Swapping nanobody side chains against an archaeal DUF357 protein

The surface this nanobody covers is a helical face of a DUF357 domain-containing protein from a Micrarchaeota archaeon, with charged, polar and hydrophobic side chains lying close together. Every structure and outcome here is computed by a model, and no binding was measured.

Target sequence: MQKSRAEKSLKKLYSRIDDSKSLGHHSRYPDVFNLAMQYAGDAAYYFKKEDYFSSFGCSDYAYGLLDALLILEGKKGDFPE

Starting nanobody: QVQLQESGGGLVQSGGSLRLSCAASRNIISGLVLGWYRQAPGNQRELVASIDRDGITNYVDSVKGRFTISRDIAENTVYLQMNSLNPEDTAVYYCKGSYDVRDWSYSYWGKGTQVTVSS

Predicted starting complex, target first:
Amino acid sequence: MQKSRAEKSLKKLYSRIDDSKSLGHHSRYPDVFNLAMQYAGDAAYYFKKEDYFSSFGCSDYAYGLLDALLILEGKKGDFPE
Amino acid sequence: QVQLQESGGGLVQSGGSLRLSCAASRNIISGLVLGWYRQAPGNQRELVASIDRDGITNYVDSVKGRFTISRDIAENTVYLQMNSLNPEDTAVYYCKGSYDVRDWSYSYWGKGTQVTVSS
Repeated sequence: MQKSRAEKSLKKLYSRIDDSKSLGHHSRYPDVFNLAMQYAGDAAYYFKKEDYFSSFGCSDYAYGLLDALLILEGKKGDFPE
Repeated sequence: QVQLQESGGGLVQSGGSLRLSCAASRNIISGLVLGWYRQAPGNQRELVASIDRDGITNYVDSVKGRFTISRDIAENTVYLQMNSLNPEDTAVYYCKGSYDVRDWSYSYWGKGTQVTVSS
């Protein structure tokens, strides 16, 4: 149950990372992008350790950070979930 | 912004020791794969030692038994203890930190510190 939720969250996050990089967010918003990447790394690490609760929390937070960049630039509608 | 700053380089006689330090500007090293790299004139930058998030270390064969990588998470610092130095260890030493995210590595580099070993 928790594994399935954590896995789905990681897959969504990876897709959103691709979206964010294609828009150049890593250059324009380096502080936010780097923070999202820290949490993405933590999410993957906790998933590997079978700590799915922590993995989910980290991936959900990272996703939110990148989603906010889309909203800020008016791009949210171009990159649905 | 994350900044990595090396220190501890200098001139040392063959057979001597040096300890390099790399301080991060933010409290983040527990989430990074950390490494020391070196570049001698005319050569490509090469990995010397690494330590992953689990504390697992790896060394290039030429430094095994002589160099030790370690970290102090509380002090936000990674170290390279270099013993039994020889002239072939002369290089600029760089600190690197990276995130592993799927197939990507997102990394920070220090500016480097010179190590010179005289015969």

Numbering runs sequentially along each chain, without an antibody numbering scheme. All swaps are in the nanobody's binding loops, CDR1, CDR2 and CDR3. Each design is compared with the parent sequence, meaning the best one so far, and its swaps are kept only if it ranks better.

Q: What happens with Y99W and Y106F, both in CDR3?

A: The design ranks worse. In the starting nanobody, Y99 rests against target Q38, while Y106 touches and hydrogen-bonds to target N34. Tryptophan adds bulk and phenylalanine removes a hydroxyl, but the model cannot place the variant reliably, so the cause stays open.

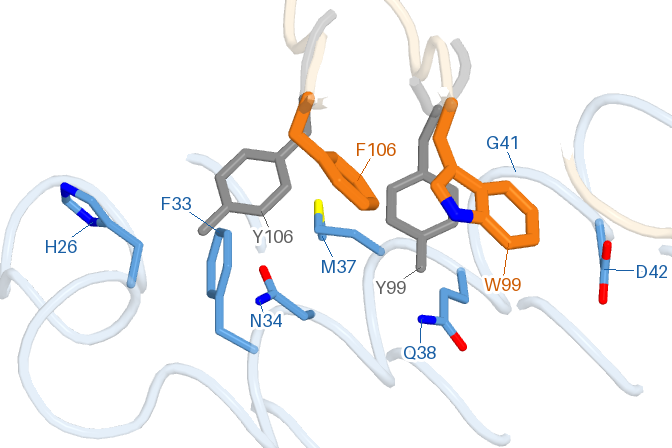
Y99W and Y106F near target N34, M37 and Q38, with old side chains in gray, new ones in orange and target residues in blue. Here and below, any dashes link polar atoms that lie close in one sampled model; the discussion ignores those that don't recur across predictions.

Q: How do G31R in CDR1 and D54I in CDR2 fare?

A: They come out behind in the prediction. Binder G31 only grazes target D42, whereas binder D54 hydrogen-bonds to target Y45 and forms a salt bridge with K49. Isoleucine can make neither bond, a plausible cost, though the new binding geometry is uncertain.

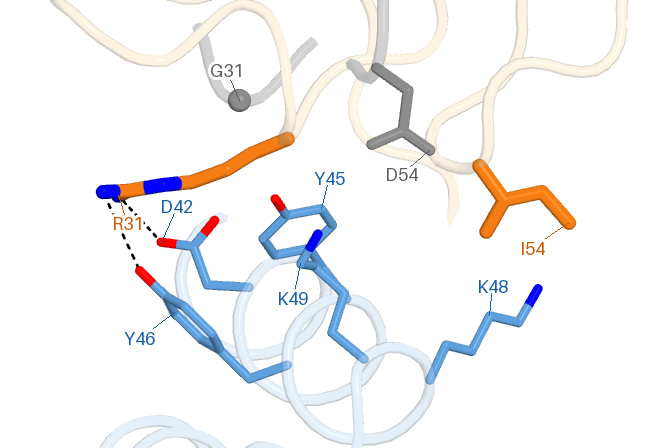
G31R and D54I beside target D42, Y45 and K49.

Q: What about I28S in CDR1, with D100Q and Y106N in CDR3?

A: This design ranks better and becomes the parent sequence. Binder positions 28 and 100 give up only marginal contacts, and the smaller N106 still hydrogen-bonds to target N34. Binder N27 and Y99 gain hydrogen bonds to target Q38 and N34 respectively. These may outweigh binder R53 losing its bond to the target's G41 backbone and binder R102 nearing the like charge of target K21. No single swap can be credited.

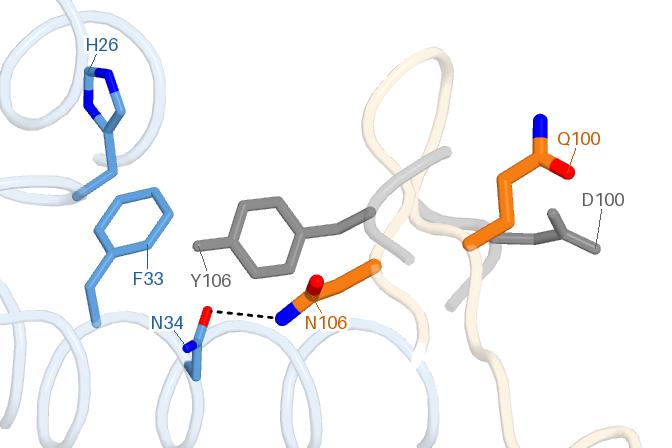
Y106N and D100Q, with target H26, F33 and N34.

Q: What does D54Y do on its own in CDR2?

A: It ranks far worse, with no dependable docking. The binder's aspartate lies against target Y45, hydrogen-bonds to it and pairs with K49. Tyrosine is larger and uncharged, and isoleucine also removed the charge, so this site seems to favor a compact acid.

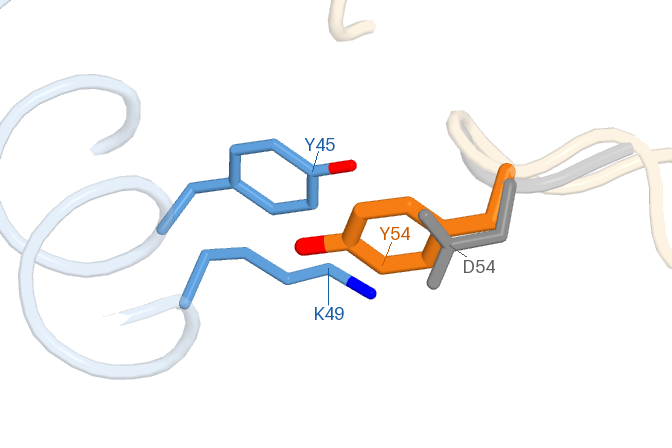
D54Y overlaid on the parent's pose, beside target Y45 and K49.

Q: What is the effect of Y99K and R102F in CDR3?

A: The pair is predicted to be very harmful. Binder Y99 covers target M37 and Q38 and bonds to N34, while binder R102 lies along target Y14 and pairs with D18. The swaps remove a ring from the first site and a charge from the second. Either could matter, and the new complex is too uncertain to say.

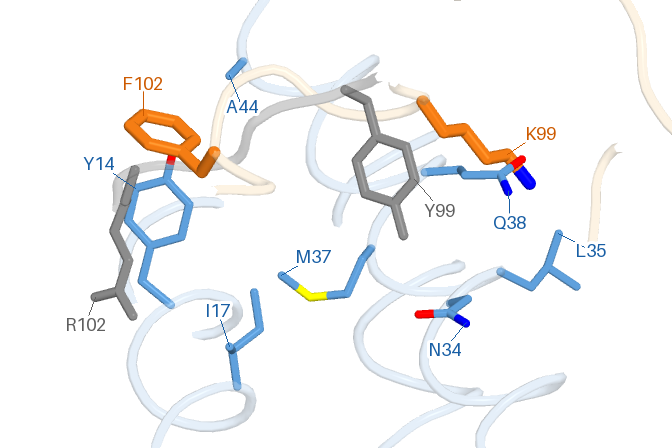
R102F and Y99K overlaid on the parent's pose, near target Y14, M37 and Q38.

Q: Where do N27Q, R53V and Y99A, one in each loop, leave the design?

A: They put it far behind in the prediction, without a settled placement. Binder N27 hydrogen-bonds to target Q38, and binder R53 pairs with target D42 while leaning on Y45. Valine cannot form that salt bridge, and alanine at 99 probably leaves target M37 and Q38 less covered.

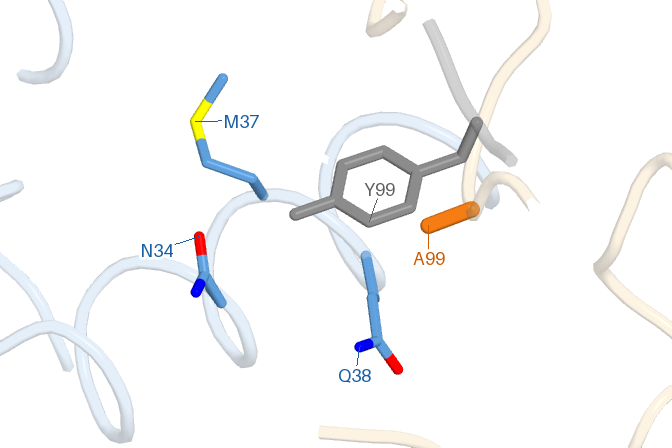
Y99A overlaid on the parent's pose, with target N34, M37 and Q38.

Q: How does R53K in CDR2 combine with Y108E in CDR3?

A: The result ranks far worse, and its position on the target is unclear. Lysine keeps the charge facing target D42 but lacks arginine's flat guanidinium group, which may suit Y45. Binder Y108 only brushes target N34, yet adding an acid there could also contribute.

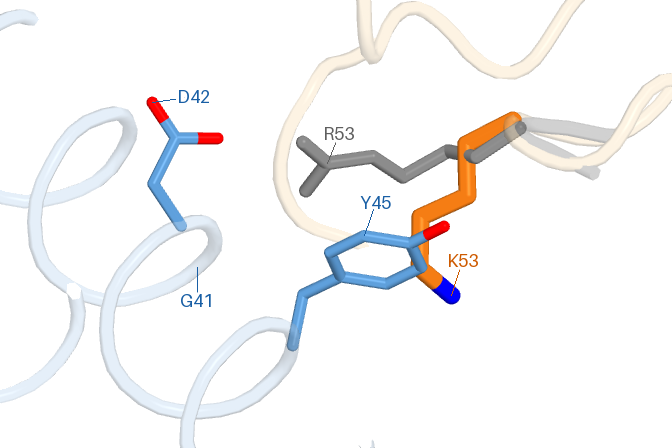
R53K overlaid on the parent's pose, with target G41, D42 and Y45.

Q: And R53K together with N27A and G31K in CDR1?

A: This design also ranks far worse. Alanine cannot make binder N27's hydrogen bond to target Q38, and lysine at 31 adds bulk and charge near target D42. No trustworthy complex emerges. The recurring R53K is a suspect, but it is not tested alone.

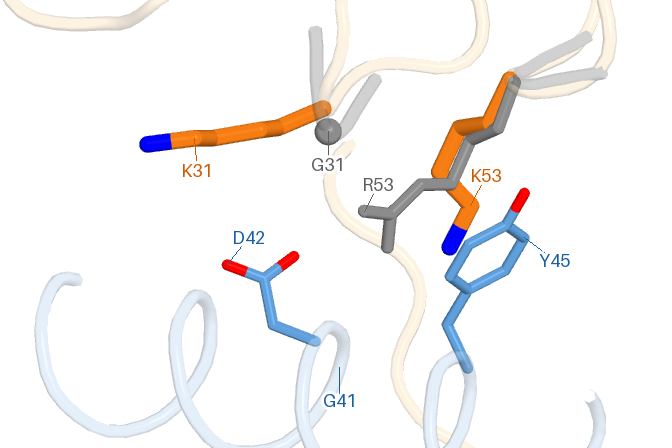
R53K and G31K overlaid on the parent's pose, near target D42 and Y45.

Q: What follows from N27Y, R53Q and Y99N, spread across the three loops?

A: They are predicted to be harmful. Glutamine at 53 has no charge to offer target D42, asparagine at 99 has no ring for target M37, and tyrosine at 27 replaces the amide bonded to target Q38. With the docking unresolved, these remain possible causes.

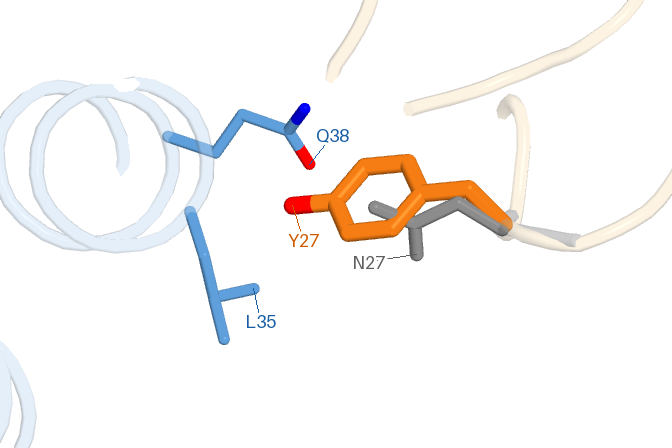
N27Y overlaid on the parent's pose, beside target L35 and Q38.

Q: How do Y99N and R102L perform in CDR3?

A: They come out far behind in the prediction, with no reliable arrangement. Leucine might still touch target Y14, but it cannot pair with D18 as arginine does. Position 99 again loses its ring over target M37 and Q38.

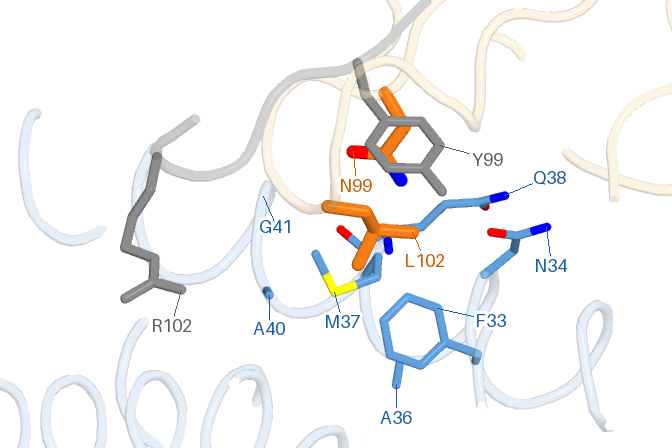
Y99N and R102L overlaid on the parent's pose, near target N34, M37 and Q38.

Q: What about S28I in CDR1 with R102I in CDR3?

A: The design ranks far worse and cannot be placed with confidence. Binder S28 has no lasting target contact, and isoleucine merely restores the starting residue. That makes R102I, which removes the partner for target D18, the likelier cause.

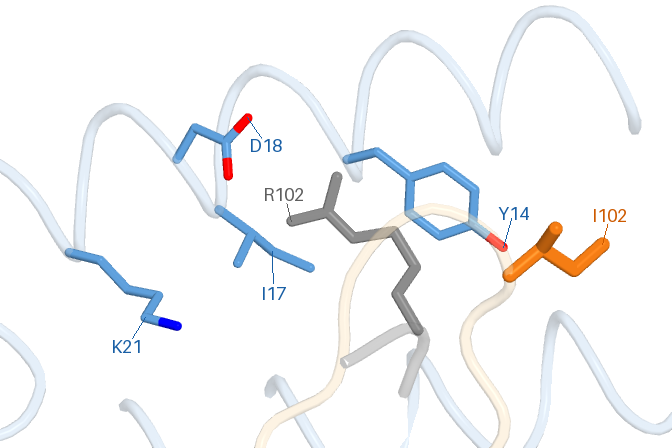
R102I with target Y14, I17, D18 and K21.

Q: What do Y99G, R102S and W104Y do to CDR3?

A: Together they are predicted to be very harmful. Binder W104 spreads across target K21, H26, F33 and M37, and tyrosine offers less surface. The other swaps remove the ring at 99 and the charge at 102. All three side chains shrink, and no well-defined complex shows which loss counts most.

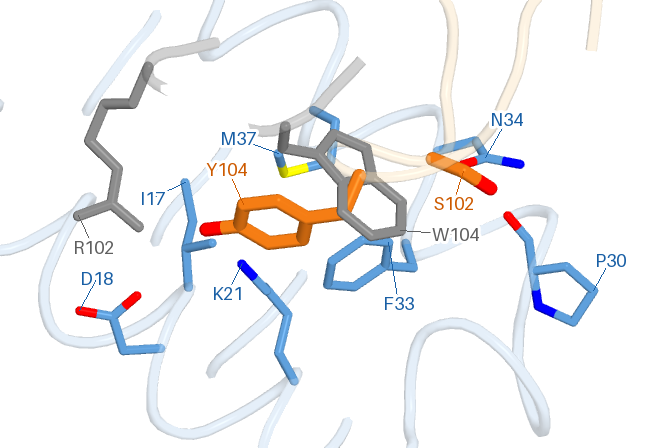
W104Y and R102S overlaid on the parent's pose, near target D18, K21, F33 and M37.

Q: How do N27L in CDR1 and N106F in CDR3 fare?

A: They come out ahead in the prediction and join the parent sequence. Both trade a hydrogen bond for nonpolar contact: L27 now leans on target Q38, and F106 meets target M37 instead of bonding to N34. Binder Y99 also loses its bond to N34, binder W104 trades target H26 for I17, and binder R102 is no longer close to target K21. Covering the methionine and easing that repulsion may both help.

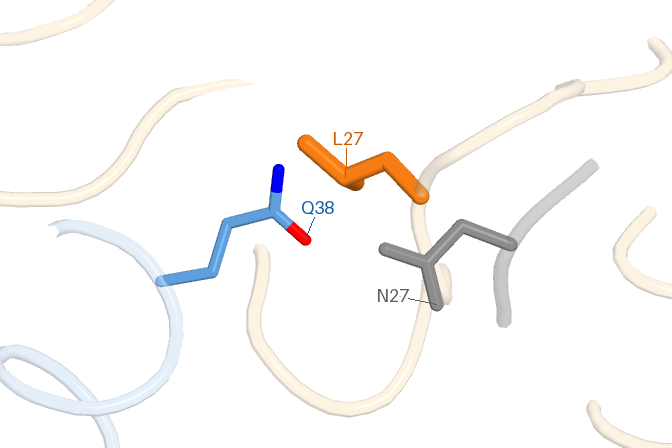
N27L beside target Q38.

Q: What does W104M do by itself in CDR3?

A: It ranks better and is carried forward. The binder's tryptophan touches target I17, D18 and K21, whereas methionine keeps only K21. However, binder V101 now reaches target M37, and binder R102 hydrogen-bonds to the target's Y14 backbone. A slimmer, flexible side chain may let its neighbors settle closer.

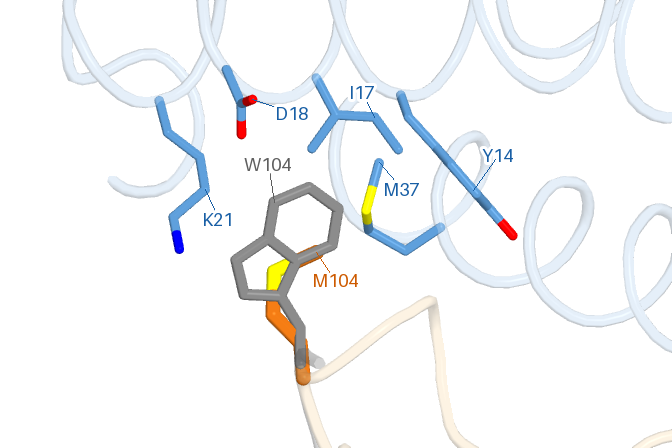
W104M with target Y14, I17, D18, K21 and M37.

Q: What comes of L27V and G31A in CDR1, plus V101T in CDR3?

A: The design ranks far worse, and its docking is uncertain. Binder V101 sits against target M37 and A40, a nonpolar spot that may suit threonine's hydroxyl poorly. Shortening the side chain at 27 beside target Q38, or adding a methyl at 31 near target D42, could also be responsible.

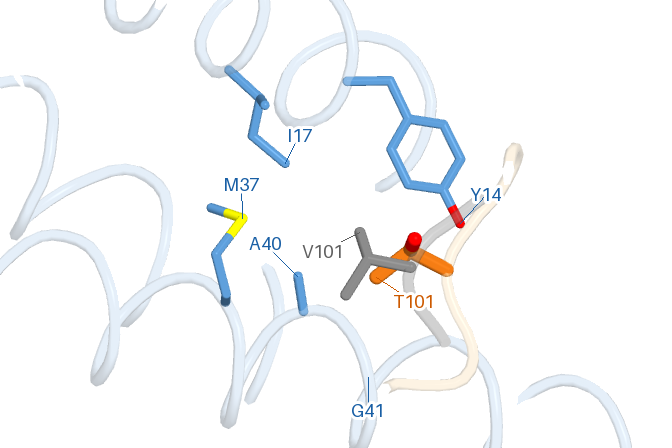
V101T with target Y14, I17, M37, A40 and G41.

Q: What is the effect of Q100N and F106V in CDR3?

A: They are predicted to be harmful. Binder position 100 just skims target G41 either way, but V106 loses the contact that phenylalanine makes with target M37, probably because it is too short. Binder M104 also loses target K21, and binder R102 loses its bond to the target's Y14 backbone.

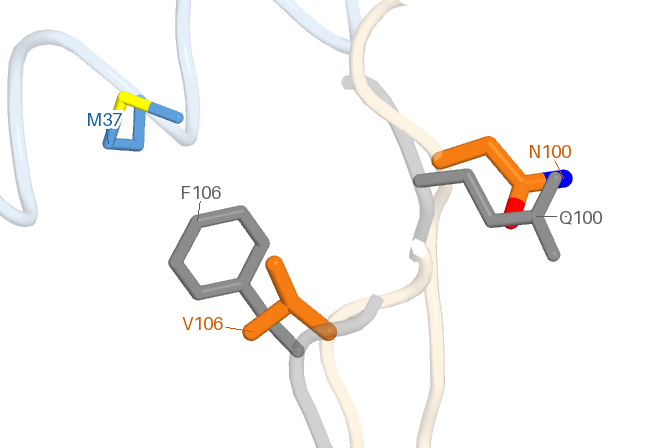
F106V and Q100N, with target M37.

Q: How do V33T in CDR1 and Y99W in CDR3 fare?

A: The pair ranks better and is kept. Binder position 33 has no steady hold on the target before or after. W99 still covers target M37 and Q38 and adds a hydrogen bond to the M37 backbone, which its indole NH is suited to donate. Binder Y108 gains a bond to target N34, while L27 leaves target Q38 and R102 loses its backbone bond. W99 is the likelier contributor, though V33T may act indirectly. W99 and F106 together ranked worse in the starting nanobody, so context evidently matters.

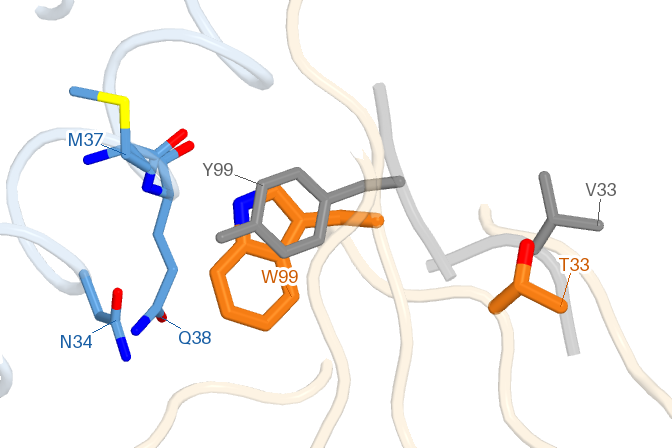
Y99W and V33T, with target N34, M37 and Q38.

Q: What happens with S28R in CDR1 and F106W in CDR3?

A: The design comes out far behind in the prediction. R28 forms a salt bridge with target D42 and a backbone hydrogen bond to target Q38, and binder R26, L27 and R102 gain contacts too. But W106 keeps only M37 of phenylalanine's target partners, F33 and M37, and binder V101 loses M37. The larger ring may disturb this cluster, although the contacts do not explain so large a drop.

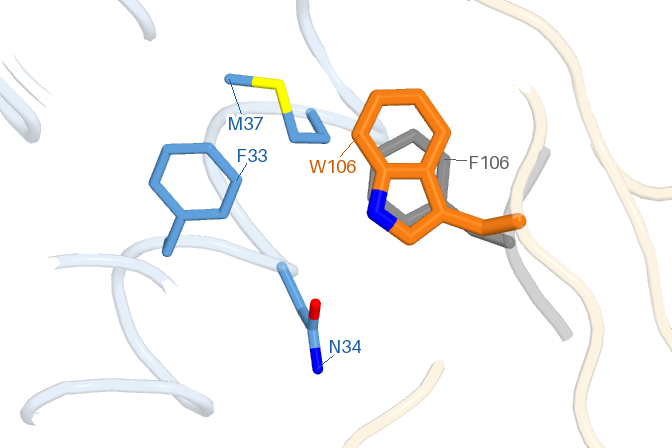
F106W with target F33, N34 and M37.

The best design overall is the one formed by adding V33T and Y99W. It carries N27L, I28S, V33T, Y99W, D100Q, W104M and Y106F relative to the start, ranks far better, and has a confidently predicted interface.

Final nanobody: QVQLQESGGGLVQSGGSLRLSCAASRLSISGLTLGWYRQAPGNQRELVASIDRDGITNYVDSVKGRFTISRDIAENTVYLQMNSLNPEDTAVYYCKGSWQVRDMSFSYWGKGTQVTVSS

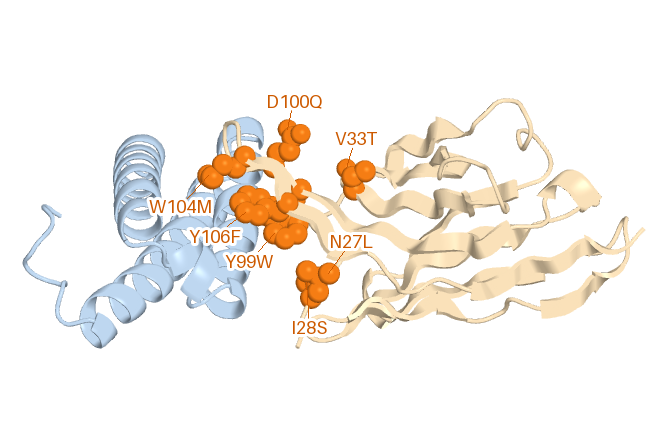
The whole final complex, with the target in pale blue, the binder in pale orange and side chains that differ from the start as orange spheres.

The predictions favor a hydrophobic center flanked by matched charges. Binder W99, V101 and F106 surround target M37, extending to Q38, A40 and F33 respectively, while binder Y108 hydrogen-bonds to target N34. On one flank, binder R53 and D54 pair with target D42 and K49, and both touch Y45. On the other, binder R102 pairs with target D18 beside Y14, and a flexible methionine at 104 is preferred to tryptophan against target K21.

The predictions argue against giving up the acid at 54, either of those arginines or the aromatic ring at 99, and against a polar residue at 101 or valine or tryptophan at 106. Only D54Y and W104M were tested alone, so the other preferences are inferred from combined swaps.